The target is acyl-CoA thioester hydrolase from Peptoniphilus: MQENFTTTKKTSDSKCFFSHATVPYDLNEGGSVYGARLLEWADNLSGLVSIKHRRGSVTTASFDQFNFVNPIQLGDFIFGEAFISGTGDASMEIFLKFVGEKSVTGEKYLAAFGFVTYAAKKLKPGEKVPKIIGETDEELSIMQGYEERKKIIREKIERNKALTEIIKL

The starting design is a 70-residue minibinder: GWTFIMFVDYAGKDFKVRVDARVDDDGEPEAEVELEPPDPDLDADVLVKVLPKDGSFDVFIWIEEADDDN

Predicted structure:
């Protein structure tokens, strides 16, 4: 068997952390970090995690869910974390969260969290992305929801086929 | 520049991570990341990627097991 057939990896093998001190460039007119900045960080994190997991070409497949929980204000620190929360044959679901920290008080708050799907490109015949094993209670809890999230995504894809037939080009 | 400290769960253990981000003497963004494992017998390496952004920079961090045979 070739060595590039499916293997198993731990979340820690590809998990990525993020840090950023909020600057005025990050802010919307209302004075909080604007959502597109968070989505950019989410995509960067997801890409870096998926590349390390797959060790080959990957691409963004979908932003499945992204929840803006608390606004981030100027002067706050932003901590991010992303890890593989589930895998298919050619797909990788990445969970990510952003935690804000108020610079004056040190108070931490959940700013955002979500799920992004990346897909492996140019897999060889019989090749699959590595499977994933969780290592922490948080990881295991989030991973337990993977099959239900996958089912919901599949149902949305079926609904979207009808919509794409009526959208004018 | 800025400095901040975070606690992260890596492989089921709490690591203290210190990030020092600054602009060097040539005007280039850089980040130094230090790990403090919860147990001095745990040896880990850090890999850092810094992306320059308009007036800021983003710091991405991985933790890896180090060769601790020394």
């Amino acid at each position: 068997m070739q060595e590039n057939f499916t293997t198993t990896k731990k979340t820690s093998d590809s998990k990525c952390f993020f840090s950023h001190a909020t600057v005025p460039y990050d802010l919307n007119e209302g004075g909080s970090v604007y959502g597109a900045r968070l989505l950019e960080w989410a995509d960067n994190l997801s890409g870096l995690v998926s590349i390390k997991h797959r060790r080959g070409s990957v691409t963004t497949a979908s932003f499945d869910q992204f929840n803006f929980v608390n606004p981030i204000q100027l002067g706050d620190f932003i901590f991010g974390e992303a890890f593989i929360s589930g895998t298919g044959d050619a797909s990788m679901e990445i969970f990510l969260k952003f935690v804000g920290e108020k610079s004056v008080t040190g108070e931490k708050y959940l700013a955002a969290f979500g799920f992004v799907t990346y897909a492996a490109k140019k897999l060889k015949p019989g090749e699959k992305v590595p499977k994933i094993i969780g290592e922490t209670d948080e990881e295991l809890s989030i991973m337990q929801g993977y099959e239900e999230r996958k089912k919901i995504i599949r149902e949305k894809i079926e609904r979207n086929k009808a919509l794409t037939e009526i959208i004018k080009l | 520049g800025w400095t901040f400290i975070m606690f992260v769960d890596y492989a089921g253990k709490d690591f203290k991570v210190r990030v020092d981000a600054r602009v060097d003497d040539d005007g280039e963004p850089e980040a130094e990341v230090e790990l403090e494992p919860p147990d001095p017998d745990l040896d880990a390496d850090v890999l850092v990627k810094v992306l320059p952004k308009d007036g800021s920079f983003d710091v991405f961090i991985w933790i890896e097991e180090a060769d601790d045979d020394n």

The site centres on a target strand running from C16 to A21. The binder's fifth strand pairs with it through backbone hydrogen bonds and extends side chains toward the target helix bearing W41, L48 and K52. The binder's first strand covers target F17, S19 and F79. All structures and changes in binding described here are computed by a model, not measured.

## Position 51

What does L51→N do in the binder's fourth strand?

The mutant ranks higher than the start and becomes the incumbent. Leucine grazes target N44, whereas asparagine grazes target R37, and binder K53 loses its salt bridge to target E40. These contacts do not explain the gain.

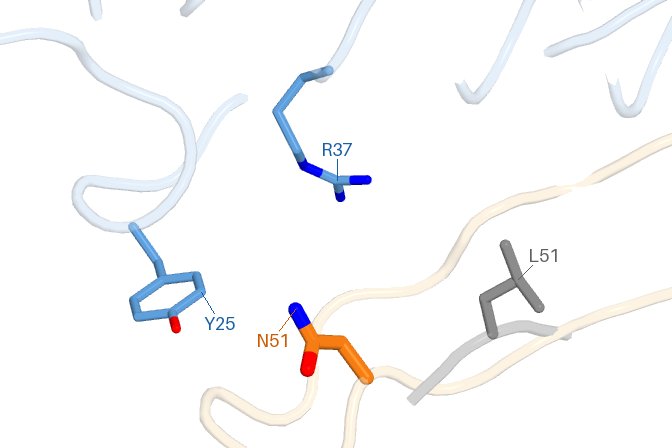
L51→N near target Y25 and R37, with the old binder overlaid on the new pose, the old side chain gray, the new one orange and target residues blue. In every panel, a dashed line is a polar contact in that particular model; a bond that most other predictions lack is treated as absent in the text.

## Position 11

How does the loop substitution A11→G fare?

Computed binding goes down sharply. Alanine's light contact with target S12 and E135 disappears, as does the salt bridge from binder D58 to target R37. Glycine may leave the loop too flexible.

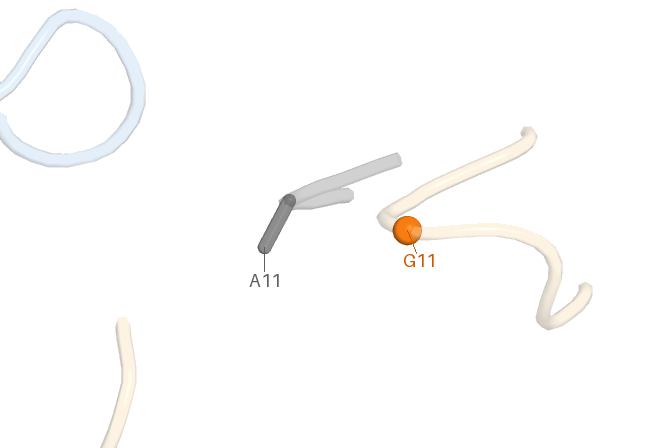
A11→G, with the old binder overlaid on the new pose.

## Position 9

What follows from D9→Q in the first strand?

The mutant ranks lower. Both side chains only skim target K15, F17 and T136, but glutamine lacks the negative charge, which may weaken attraction to that lysine.

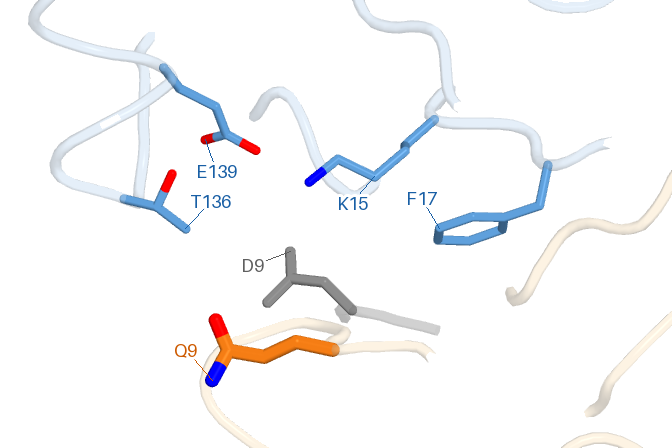
D9→Q beside target K15, F17, T136 and E139.

## Position 61

What happens with I61→H in the fifth strand?

It is expected to hurt. Histidine keeps the backbone hydrogen bond to target F17 and adds side-chain contact with it. A polar ring may nonetheless suit this spot less than a branched hydrocarbon.

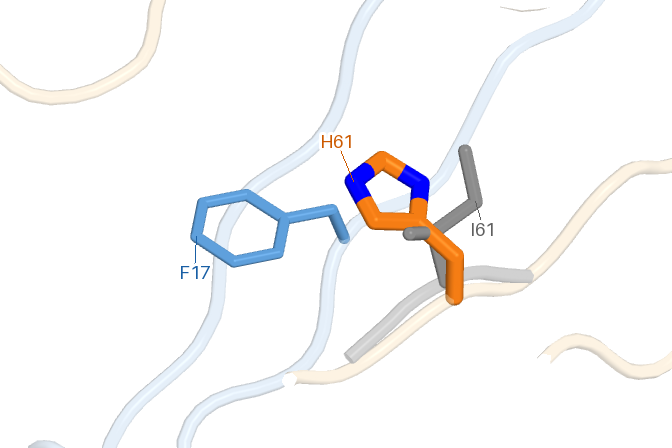
I61→H beside target F17.

## Position 8

How does V8→Y compare with the incumbent?

It is a much poorer predicted binder. Either residue rests against target F17 from the first strand, so the cause is unclear, though tyrosine may be too bulky.

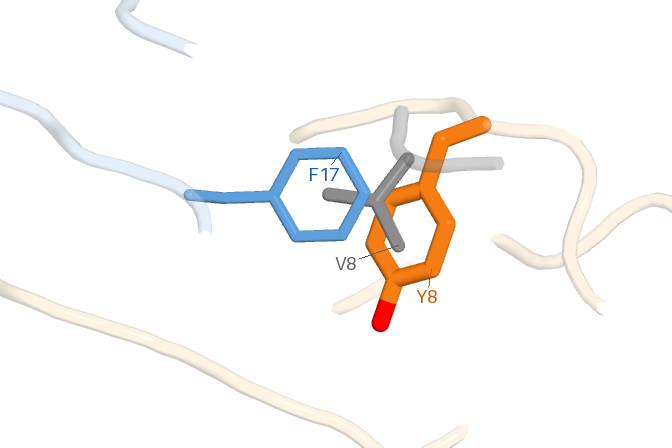
V8→Y next to target F17.

## Position 63

What about I63→S, farther along the fifth strand?

It ranks far lower. Isoleucine only brushes target S12, yet with serine the binder cannot be placed reliably. The hydrophobic side chain may support the binder's own fold.

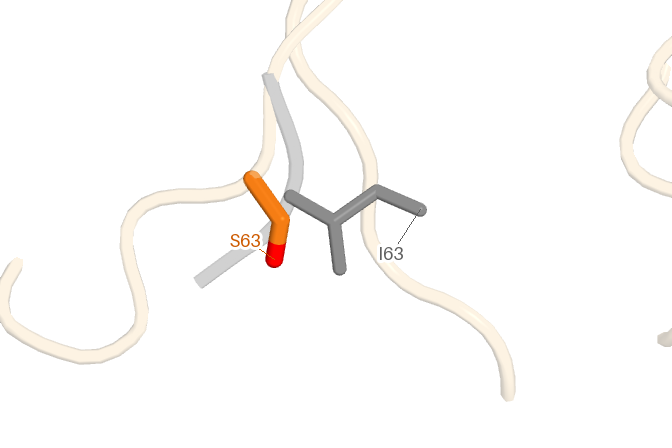
The binder's I63→S substitution.

## Position 61 again

What is the effect of I61→S?

It is predicted to diminish binding greatly. The backbone bond to target F17 survives, and binder F15 now meets that residue. Small, polar serine probably supports the paired strand less well than isoleucine.

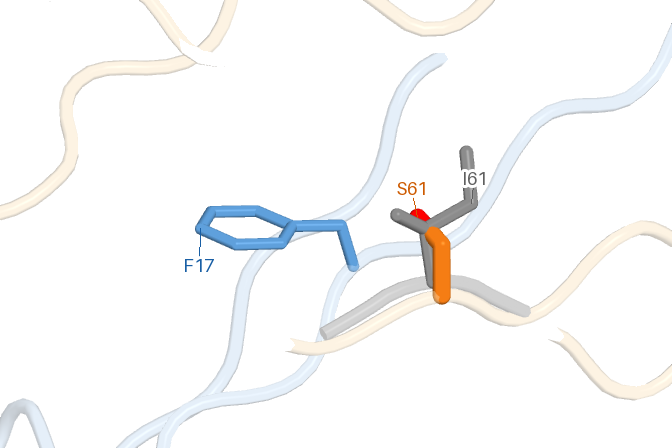
I61→S beside target F17.

## Position 59

Where does V59→W rank?

It ranks far lower than the incumbent. Valine lies against target S19 and shares a backbone hydrogen bond with it, while the tryptophan mutant has no dependable modelled pose. The large indole plausibly obstructs strand pairing.

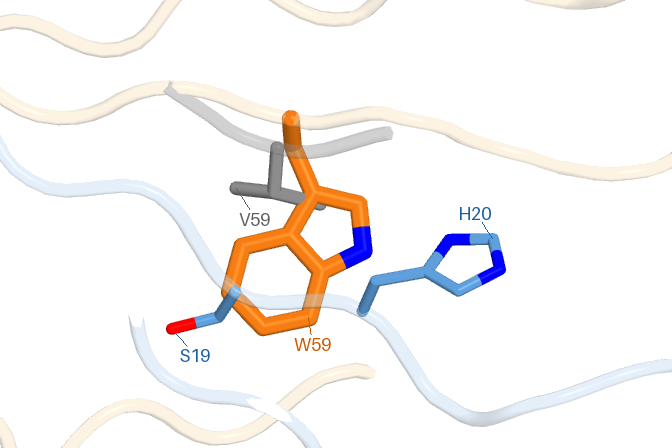
V59→W with target S19 and H20.

## Methionine at 61

What does I61→M do?

Computed binding goes down steeply. Isoleucine pairs with the backbone of target F17, but with methionine the arrangement of the complex is uncertain. Hydrophobicity alone seems insufficient, perhaps because methionine is long, flexible and unbranched.

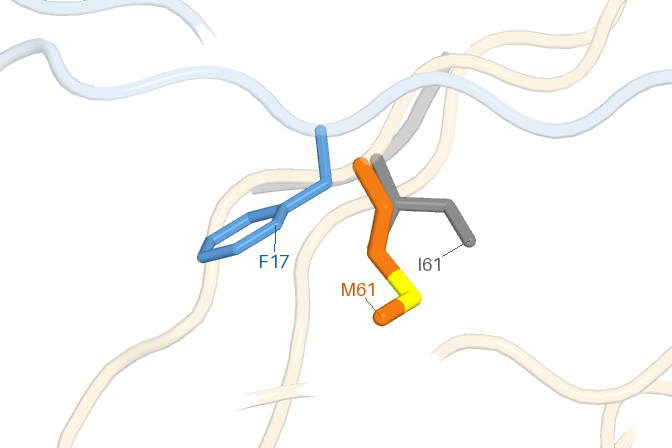
I61→M near target F17.

## Position 11 again

How does A11→P fare?

It is expected to hurt badly. Proline keeps no lasting target contact, where alanine grazes target S12 and E135. Its ring restricts the backbone and may bend the loop away.

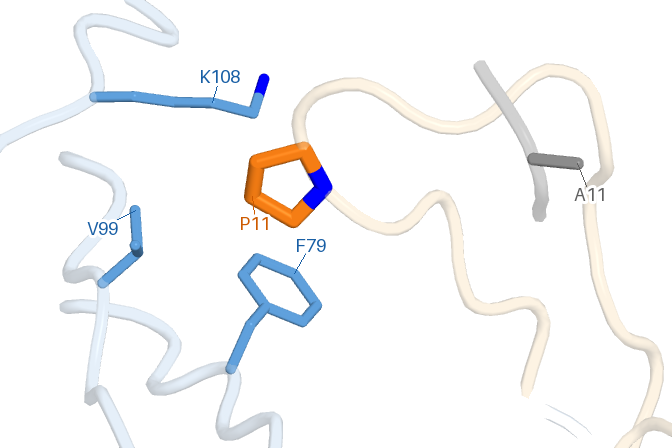
A11→P with target F79, V99 and K108, the old binder overlaid on the new pose.

## Valine at 61

What happens with I61→V?

The mutant is a far better predicted binder and becomes the incumbent, retaining N51. The backbone bond to target F17 persists. Binder K53 gains a hydrogen bond to target Y25, and binder W62 meets target L48. Against that, binder M6 leaves target F79, binder D58 loses its salt bridge to target R37, and binder D9 nears the like-charged target E81.

Valine and isoleucine both branch at the beta carbon, which favors strands, unlike histidine, serine or methionine. Valine's smaller size may also let the two proteins settle together better.

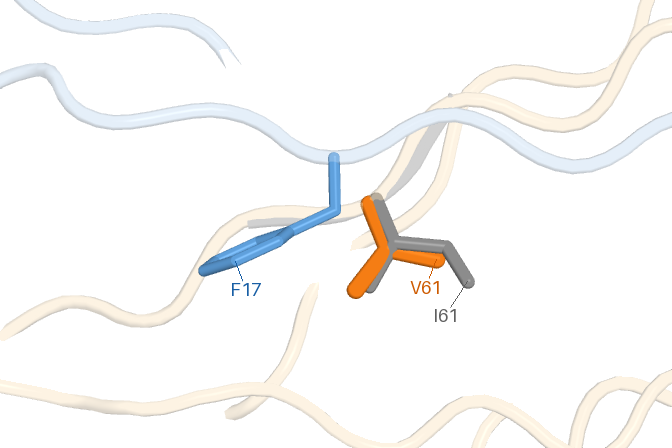
I61→V beside target F17.

## Threonine at 11

What follows from A11→T?

The mutant ranks far lower. Threonine presses against target E135, which alanine merely brushes, but binder D9 loses a salt bridge to target K15. Together with glycine and proline, this suggests a loop that needs a small residue with ordinary backbone flexibility.

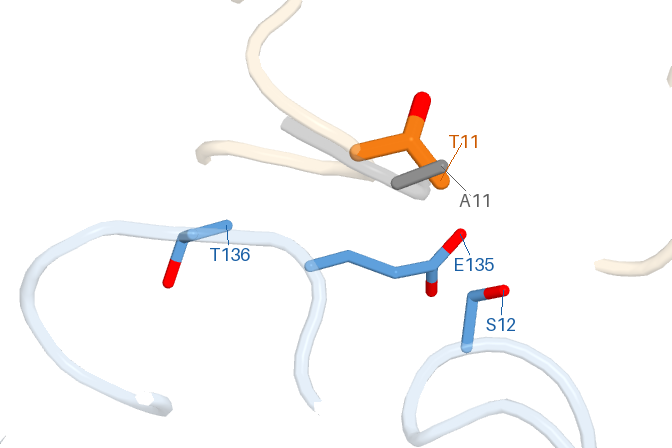
A11→T among target S12, E135 and T136.

## Position 58

How does D58→Y in the fifth strand compare?

It is predicted to diminish binding. Tyrosine lies against target F18, H20 and W41 but gives up aspartate's hydrogen bonds to H20 and W41. The bond from binder K53 to target Y25 also goes. Added bulk apparently cannot replace these polar interactions.

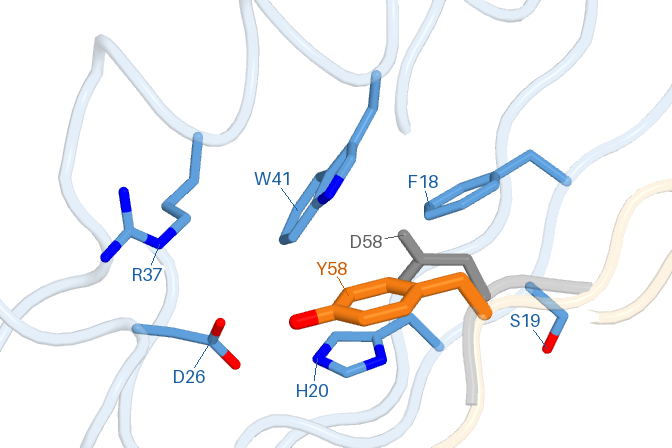
D58→Y with target F18, S19, H20, D26, R37 and W41.

## Position 5

What does I5→V do in the first strand?

Computed binding is about unchanged, and the incumbent stays. Both residues only skim target F79. Binder L47 replaces binder W62 against target L48, possibly an even exchange.

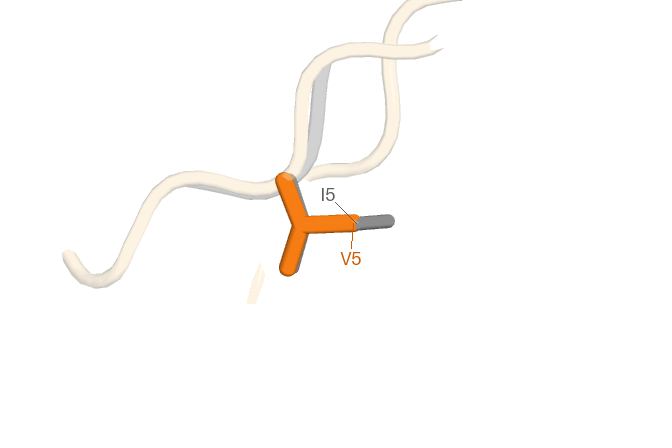
The binder's I5→V substitution.

## Position 57

What is the effect of F57→N?

The mutant is a much poorer predicted binder. The backbone hydrogen bond to target H20 remains, while binder M6 leaves target F18 and binder F4 reaches target S19. The aromatic ring may help hold the binder's strands in place.

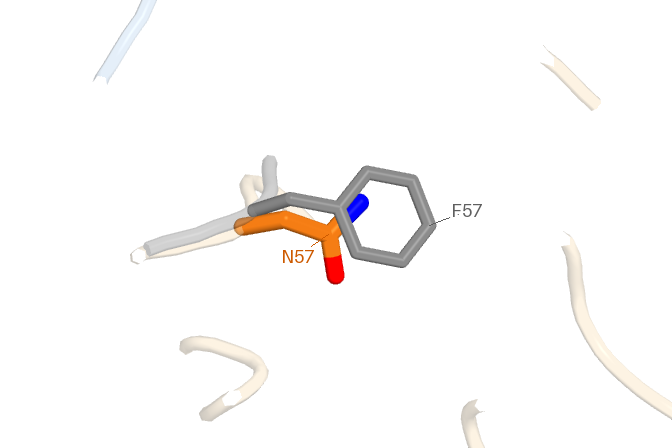
The binder's F57→N substitution.

## Position 63 again

Where does I63→V rank?

It is roughly level with the incumbent and is not carried forward. Valine grazes target S12 just as isoleucine does. Given the serine result, a branched hydrophobic side chain seems to matter more than its exact length.

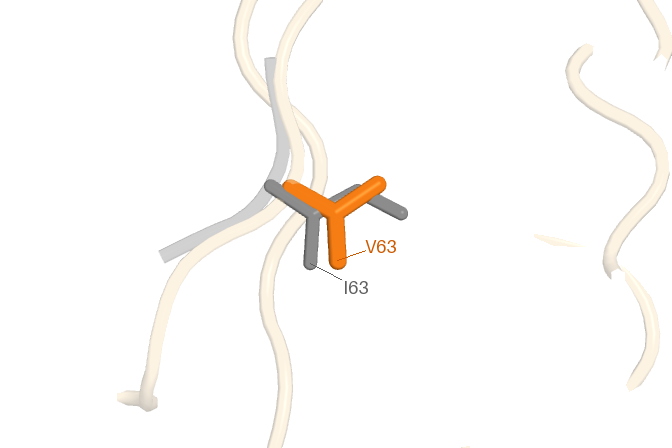
The binder's I63→V substitution.

## Position 10

How does Y10→F fare?

Computed binding goes down markedly. Both rings sit against target S12, but without the hydroxyl the first strand's contacts shift: binder D9 loses its salt bridge to target K15, and binder M6 trades target F18 for F79. The hydroxyl may help position this strand.

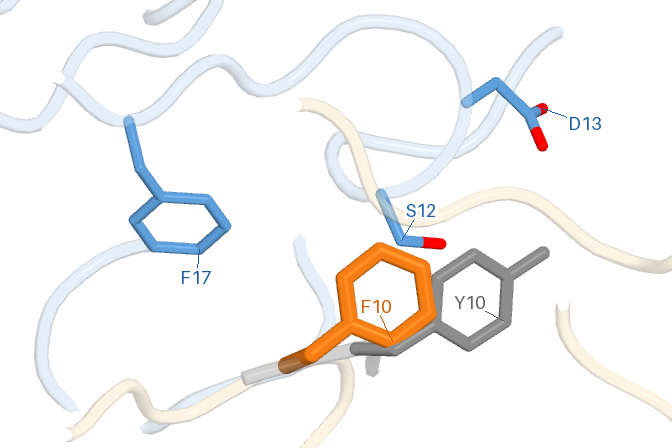
Y10→F near target S12, D13 and F17.

## Position 7

What happens with F7→P?

It is predicted to boost binding and is kept. Phenylalanine has no consistent target contact, whereas proline nestles against target F79. Binder V61 gains side-chain contact with target F17, binder V59 loses it with target S19, and binder L47 replaces W62 against target L48. Proline often disrupts strands, but here its compact ring may suit the aromatic surface.

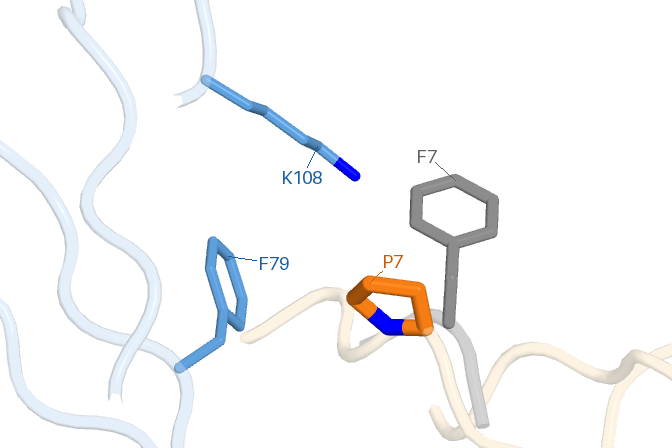
F7→P beside target F79 and K108.

## The resulting design

The best design combines L51→N, I61→V and F7→P, and ranks far higher than the start: GWTFIMPVDYAGKDFKVRVDARVDDDGEPEAEVELEPPDPDLDADVLVKVNPKDGSFDVFVWIEEADDDN

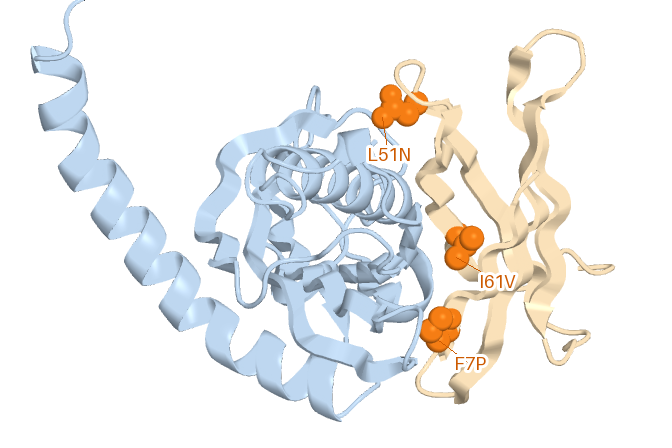
The final complex, with the target pale blue, the binder pale orange and side chains that differ from the start as orange spheres.

## What does this target want from a binder?

The predictions favor a strand whose backbone, at binder positions 57, 59 and 61, pairs with target H20, S19 and F17. They prefer phenylalanine at 57, compact valines at 59 and 61, isoleucine or valine at 63, and aspartate at 58 to hydrogen-bond with target H20 and W41. Binder F60, W62 and E64 engage the target helix, though no mutant tests them.

Elsewhere in the binder, the predictions favor P7 against target F79, V8 against target F17, acidic D9 near target K15, tyrosine at 10, alanine at 11 and asparagine at 51. They argue against large rings at 8, 58 and 59, polar replacements at 57, 61 and 63, and a long flexible chain at 61.